User: How does this minibinder sit on its target, a BlaI/MecI/CopY family transcriptional regulator from Eubacteriales?

Target: MERKKTRLNESEMKVMQIIWNAGHPITGQQVLGQITEQYKGSWHPRTIYPLMRKLSEKGMIRDVGSARVGKVYARQFLPAISRPEYMALRIMETLPEAELPQFLSYFSY

Starting binder: MTLLEALKEIIDRLGAEVPVRYTPDDLIEIAIVVIERLRERGSPGVPDERVGAALDRARRLAAEREREARQ

This is the structural model for those sequences.
Amino acid sequence: MERKKTRLNESEMKVMQIIWNAGHPITGQQVLGQITEQYKGSWHPRTIYPLMRKLSEKGMIRDVGSARVGKVYARQFLPAISRPEYMALRIMETLPEAELPQFLSYFSY
Amino acid sequence: MTLLEALKEIIDRLGAEVPVRYTPDDLIEIAIVVIERLRERGSPGVPDERVGAALDRARRLAAEREREARQ
């Protein structure tokens, strides 16, 4: 079973929350700044960039080009899967088939 | 138990630890996507017409909340 392939760990989920809430393409440096403001922990470029690489490999974010940051260019990212789509996939992966009729019955009335 | 309470309970069972606030609109949007995916994939043990009725109701609920929010 490949149920764990879409599951995000705590750090990955925090990064995704930043990216989902950004409302625009975002760089890794912007993610680092915002996640450090919003969440406790030791956030560092050495942890942020590998996390974003893993998220890209999982199909959660996508590279949408580069932006000039000072004298260099930085890659920008957007979500490849929306927050509702991710949550729906997780529900579909974890909710037992036996519970699907009950779930749907909440909409039958 | 209300529809929104049931959805929140299911989402909470996923173990999402990040303090993500789900508004009623977020929950309904998630439910619509779930029902759409079930309709496309097939839902063992549930007639297609019941899945379609659930989808129609979820979409009507979303529309009602949008109308009320704009007033």

Advisor: Its three helices cover a largely hydrophobic surface running from target Pro84 to Phe107, and binder Arg13 forms a salt bridge with target Glu99. All structures and binding effects here are model predictions, so experiments might show something different.

User: What does p.Leu38Ser+p.Arg41Met+p.Val46Tyr do?

Advisor: It is predicted to weaken binding sharply, leaving no reliable pose. Binder Leu38, in helix 2, lies against target Met92, Leu100 and Leu104, which small, polar serine probably cannot cover. Tyrosine also adds bulk where loop residue Val46 meets target Pro101.

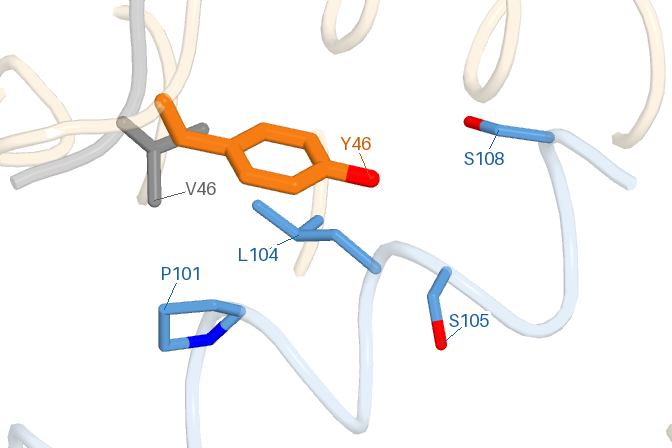
The p.Val46Tyr swap near target Pro101 and Leu104, with the old side chain gray, the new one orange and target residues blue. Each close-up shows one of several predicted models, with close polar atoms joined by dashes; the description keeps to bonds found in a majority of the models.

User: And p.Ile10Val+p.Ile11Pro+p.Leu14Ile?

Advisor: This mutant badly underperforms in silico, with no dependable placement. Valine shortens the binder's reach toward target Ile91, Leu95 and Phe103, isoleucine reshapes the contact with target Arg90 and Thr94, and proline may disrupt helix 1, which carries all three.

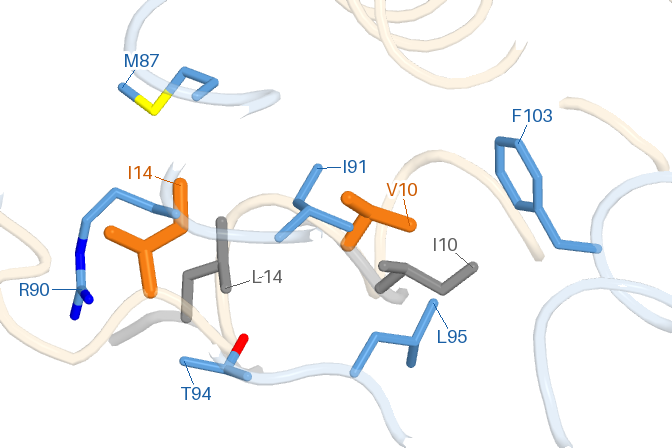
The p.Leu14Ile and p.Ile10Val swaps beside target Arg90, Ile91, Thr94 and Phe103.

User: How about p.Ile10Val+p.Arg13Met+p.Ala58Asp?

Advisor: The modelled interaction gets much weaker, and the pose is uncertain. Methionine cannot keep the salt bridge to target Glu99, while aspartate puts a charge where helix 3 meets target Phe107. Either could compound the shortening at binder position 10.

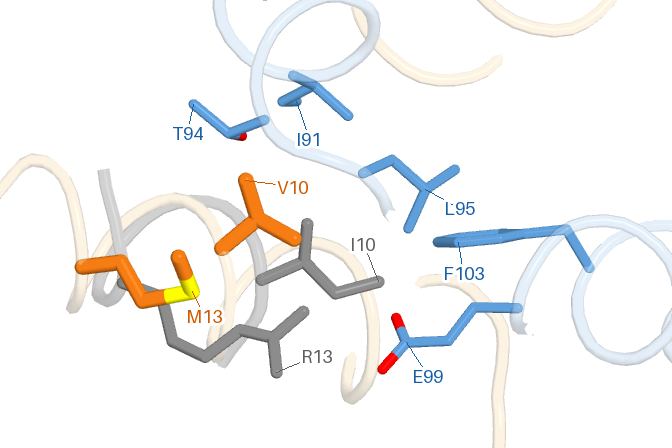
The p.Ile10Val and p.Arg13Met swaps near target Ile91, Glu99 and Phe103.

User: What about p.Arg13Asn+p.Arg41Leu+p.Ala58Leu?

Advisor: It falls far behind in silico, without a trustworthy pose. The binder again loses its charged partner for target Glu99, and Leu58 may crowd target Phe107. Binder Arg41, in helix 2, only grazes the target beforehand.

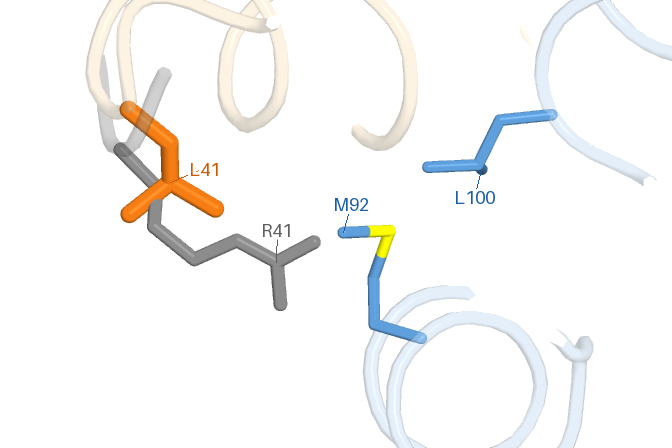
The p.Arg41Leu swap beside target Met92 and Leu100.

User: And p.Leu3Ser+p.Arg13His+p.Ala58Asn?

Advisor: Predicted binding weakens greatly, and no pose is convincing. Polar groups replace the binder's nonpolar contacts with target Tyr106 and Phe107. Since these mutants change binder Arg13 and Ala58 together, their effects cannot be separated.

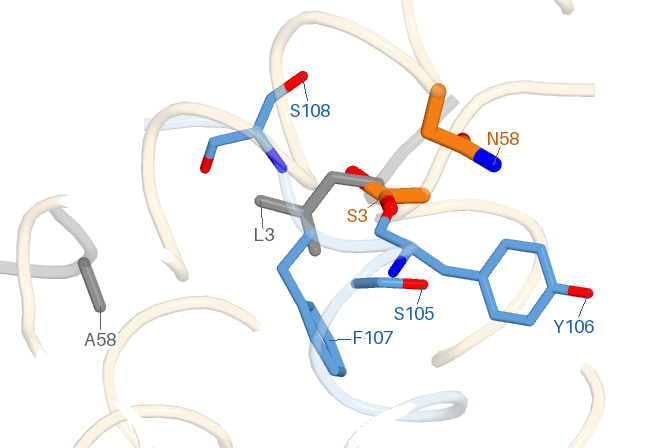
The p.Leu3Ser and p.Ala58Asn swaps near target Tyr106 and Phe107.

User: What happens with p.Val34Trp+p.Arg37Phe+p.Leu38Phe in helix 2?

Advisor: The modelled interaction gets weaker. Binder Trp34 reaches farther than valine, to target Leu100 and Phe107, and Phe37 settles against target Leu89. But binder Leu3, Leu7 and Ala58 lose contacts, suggesting that the rings push neighbouring helices away.

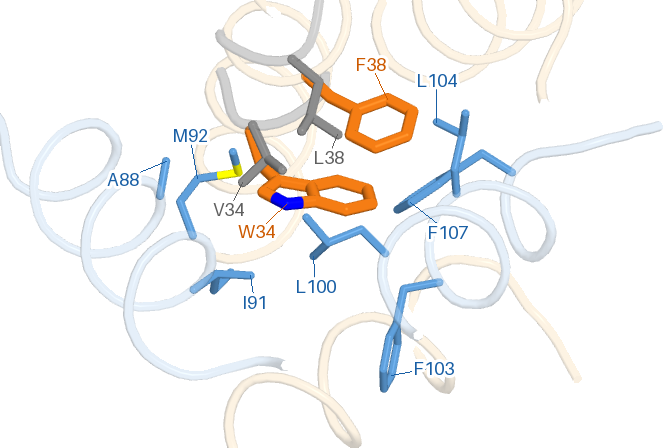
The p.Val34Trp and p.Leu38Phe swaps among target Ile91, Met92, Leu100 and Phe103.

User: And p.Leu3Phe+p.Tyr22Asn+p.Ile30Asn?

Advisor: It is predicted to weaken binding severely, with no credible pose. Binder Tyr22, in a loop, and Ile30, in helix 2, cover target Met87, a job that polar asparagines probably do poorly. Phe3 also adds bulk near target Tyr106.

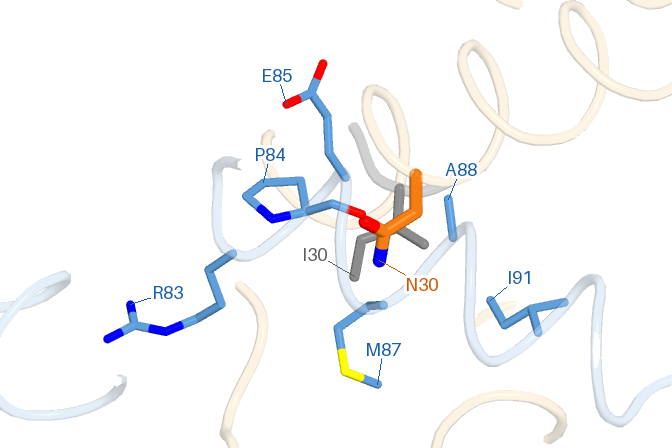
The p.Ile30Asn swap beside target Pro84 and Met87.

User: How does p.Leu14Ser+p.Val20Phe+p.Val46Pro fare?

Advisor: It underperforms in silico. Binder Ser14 hydrogen-bonds to target Thr94, and loop residue Phe20 extends to target Met13 and Trp20. These gains may not repay the lost leucine packing, or Pro46 giving up target Pro101.

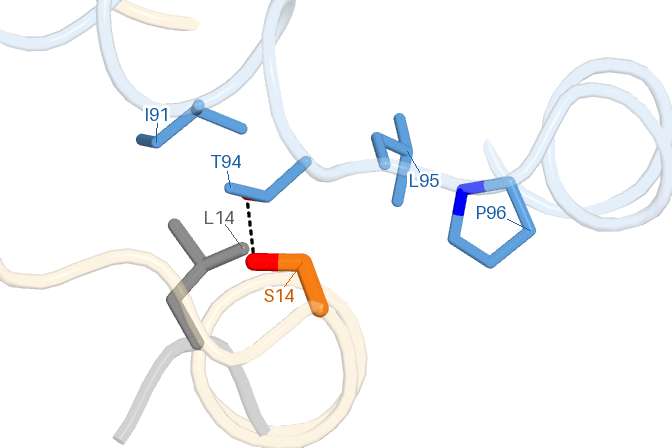
The p.Leu14Ser swap near target Thr94 and Leu95, with the old binder laid onto the new pose.

User: And p.Pro44Leu+p.Arg50Glu+p.Arg57Lys?

Advisor: Predicted binding gets weaker. In helix 3, binder Lys57 keeps target Phe107 and adds a hydrogen bond to the target's Ser108 backbone, while Glu50 loses a faint contact. Loop residue Leu44 merely brushes the target. These contacts leave the decline unexplained.

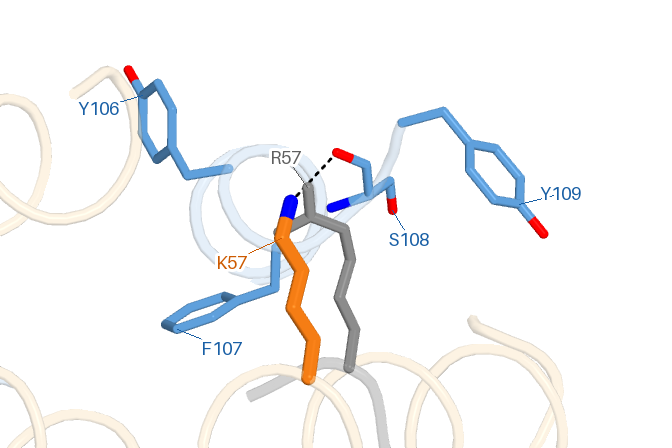
The p.Arg57Lys swap beside target Phe107 and Ser108.

User: What about p.Ile10Leu+p.Val18Tyr+p.Gly45Ser?

Advisor: It outperforms the start in silico and becomes the current lead. In the binder's loops, Tyr18 rests on target Met13, which valine only skims, and Ser45 adds hydrogen bonds to target Glu97. Leu10 keeps target Phe103 but loses Ile91 and Leu95. The loops may supply the gain, though no swap is isolated.

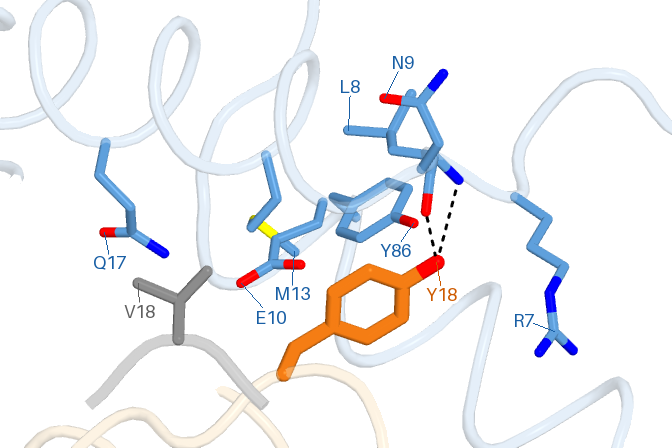
The p.Val18Tyr swap near target Met13, Gln17 and Tyr86.

User: And p.Leu3Pro+p.Ile28Leu+p.Leu38Ile?

Advisor: Predicted binding is essentially unchanged, so the current lead stays. Binder Pro3 retains target Tyr106 and Phe107, and Leu28 in helix 2 hardly reaches the target. Ile38 trades target Leu104 for Met92 and Phe103, apparently an even exchange of hydrophobic contacts.

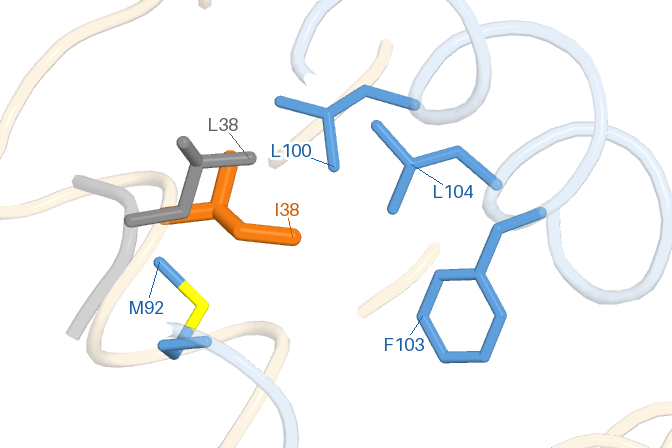
The p.Leu38Ile swap among target Met92, Leu100, Phe103 and Leu104.

User: How about p.Tyr18Phe+p.Val34Ile+p.Arg50Glu?

Advisor: It ties with the current lead in silico and is not kept. Binder Phe18 adds target Tyr86 and Met87, and Ile34 keeps valine's partners. Glu50 forfeits arginine's hydrogen bond to the target's Pro101 backbone, which may offset the extra packing.

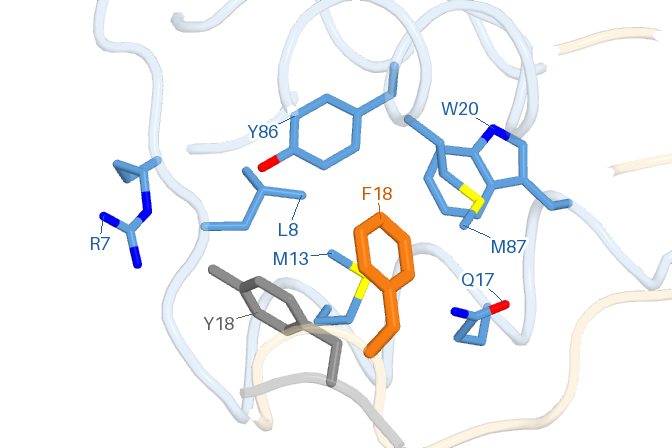
The p.Tyr18Phe swap near target Met13, Tyr86 and Met87.

User: And p.Val33Phe+p.Ile35Val+p.Leu38Arg?

Advisor: The modelled interaction gets far weaker, with no reliable pose. In helix 2, Phe33 may crowd target Ala88, Val35 has less reach toward target Phe107, and Arg38 brings charge to target Leu100 and Leu104.

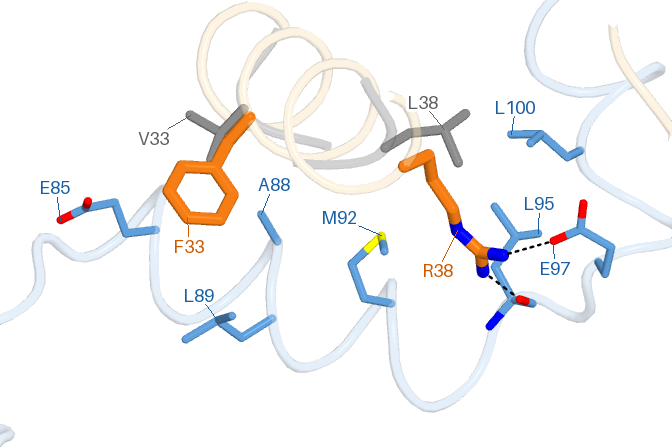
The p.Leu38Arg and p.Val33Phe swaps near target Ala88, Met92 and Leu100.

User: What does p.Leu3Pro+p.Leu7Val+p.Ile28Leu do?

Advisor: It is predicted to strengthen binding and becomes the current lead. Binder Val7 touches target Phe107 as well as Phe103, and Ala6 gains target Phe103, although Pro3 loses target Tyr106. Pro3 and Leu28 also appear in an earlier neutral mutant, hinting that the smaller valine helps seat helix 1.

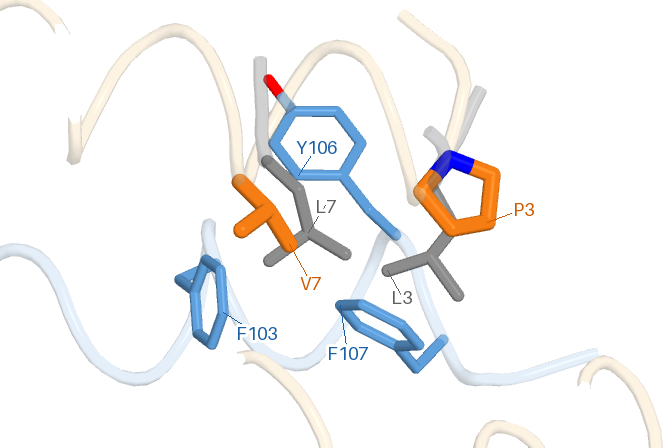
The p.Leu3Pro and p.Leu7Val swaps beside target Phe103, Tyr106 and Phe107.

User: And p.Ala31Thr+p.Arg41Gln+p.Ala54Trp?

Advisor: It heavily underperforms the current lead in silico. Binder Thr31 in helix 2 loses target Phe107, and Trp54 in helix 3 loses target Leu104, suggesting a fit too tight for larger residues. Gln41 also drops arginine's salt bridge to target Glu97.

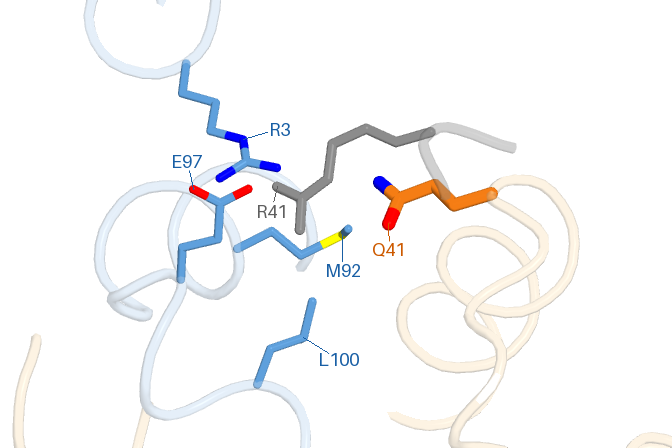
The p.Arg41Gln swap near target Met92, Glu97 and Leu100.

User: What about p.Val20Ile+p.Leu38Lys+p.Leu61Gln?

Advisor: Predicted binding weakens greatly. Binder Lys38 keeps target Met92 and Leu100 and pairs with target Glu97, but binder Arg41 and Ser45 lose bonds to that glutamate, so the new bridge may just displace others. Ile20 loosens from target Gln17, and Gln61 in helix 3 loses a marginal contact.

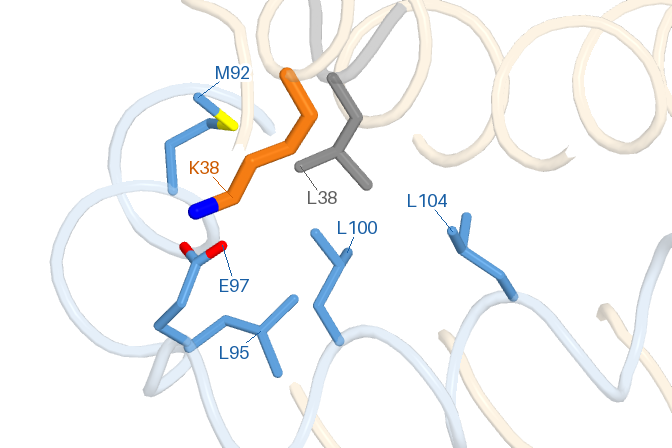
The p.Leu38Lys swap beside target Met92, Glu97 and Leu100.

User: And p.Val7Tyr+p.Tyr22Phe+p.Pro44Met?

Advisor: The modelled interaction gets much weaker. Binder Tyr7 trades target Phe107 for Tyr106, and Ala6 and Ile11 lose contacts, as if the ring dislodges helix 1. Phe22 keeps target Met87, while Met44 exchanges packing against target Glu97 for a backbone hydrogen bond.

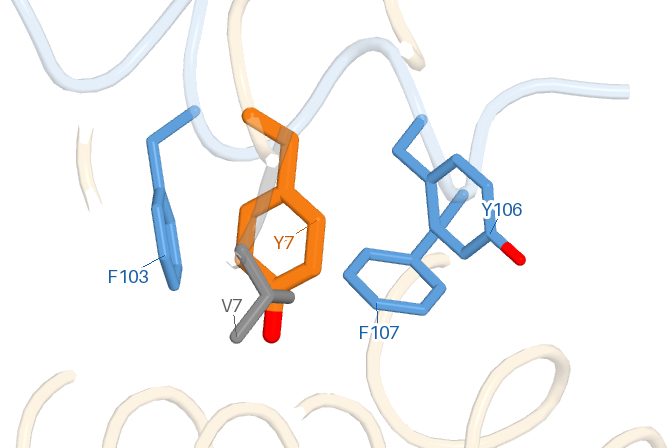
The p.Val7Tyr swap near target Phe103, Tyr106 and Phe107.

User: How does p.Glu29Lys+p.Leu38Ile+p.Ser43Pro fare?

Advisor: This mutant outperforms the current lead in silico and replaces it. Binder Ile38 adds target Phe103 and Leu104, loop residue Pro43 lies against target Glu97 and Leu100, and Lys29 in helix 2 keeps target Pro84. Broader packing may outweigh the lost bonds from binder Ser43 and Arg41 to target Glu97. Ile38 also appears in a neutral mutant, so it cannot take sole credit.

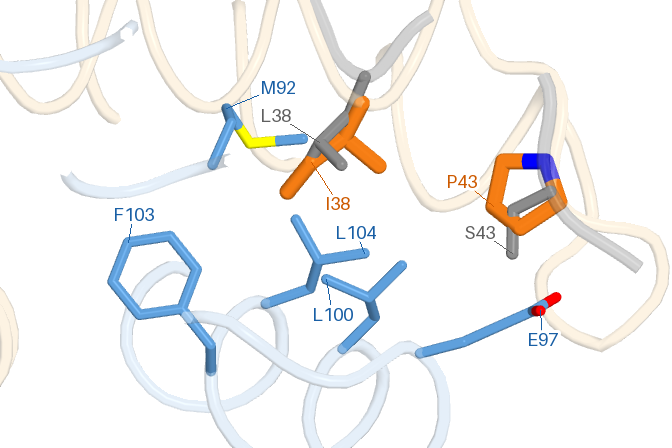
The p.Leu38Ile and p.Ser43Pro swaps near target Glu97, Leu100, Phe103 and Leu104.

User: And p.Pro3Ile+p.Ile38Pro+p.Leu61Phe?

Advisor: It is predicted to weaken binding drastically, leaving the pose unresolved. Proline probably distorts helix 2 and removes much of the binder's cover over target Met92 and Leu100. Ile3 and Phe61 also add bulk near target Phe107.

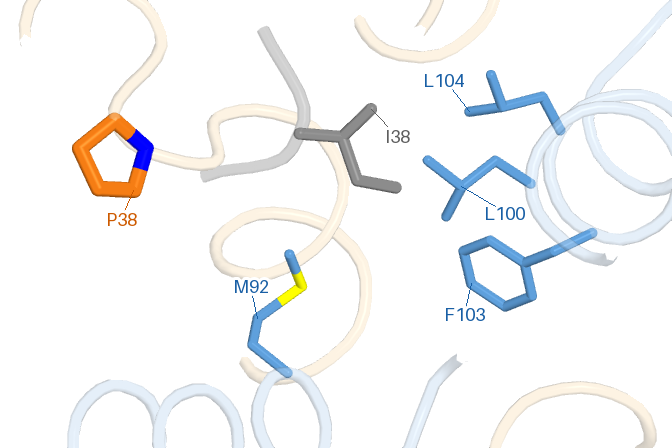
The p.Ile38Pro swap near target Met92, Leu100, Phe103 and Leu104, with the mutant laid onto the earlier design's pose.

User: Which design comes out best overall?

Advisor: The current lead, which far outperforms the start in silico and has a confidently predicted interface. It carries p.Leu3Pro+p.Leu7Val+p.Ile10Leu+p.Val18Tyr+p.Ile28Leu+p.Glu29Lys+p.Leu38Ile+p.Ser43Pro+p.Gly45Ser.

Final binder: MTPLEAVKELIDRLGAEYPVRYTPDDLLKIAIVVIERIRERGPPSVPDERVGAALDRARRLAAEREREARQ

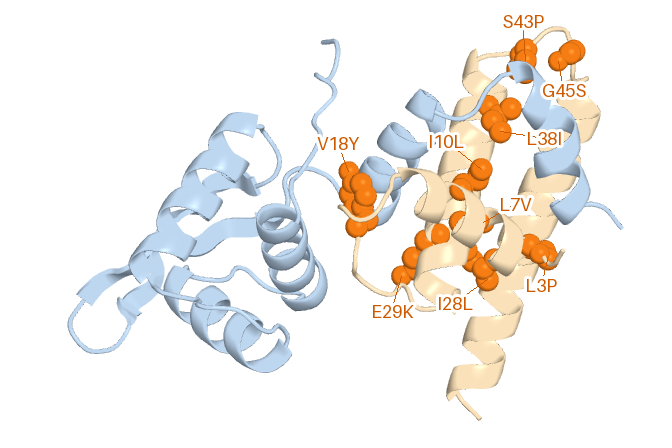
The whole final complex, with the target pale blue, the binder pale orange and side chains that differ from the start as orange spheres.

User: What does this target want from a binder?

Advisor: The predictions favor closely fitted aliphatic side chains over its hydrophobic core. Binder Val7 and Leu10 meet target Phe103, while binder Ile30, Val34, Ile35 and Ile38 span the surface from target Met87 to Phe107. Alanines at binder positions 31, 54 and 58 appear to allow a close approach to target Leu104 and Phe107.

At the rim, they favor an aromatic ring at binder position 18 against target Met13, with Pro43 over target Leu100. Binder Arg13, Glu17 and Asp26 supply opposite charges for target Glu99, Arg90 and Arg83, respectively.

They disfavor large rings at binder positions 7, 34 and 54, polar groups at 30 and 58, charge or serine at 38, and proline within a helix. Because the swaps always come in groups, these preferences are inferences, and extra contacts alone do not ensure stronger predicted binding.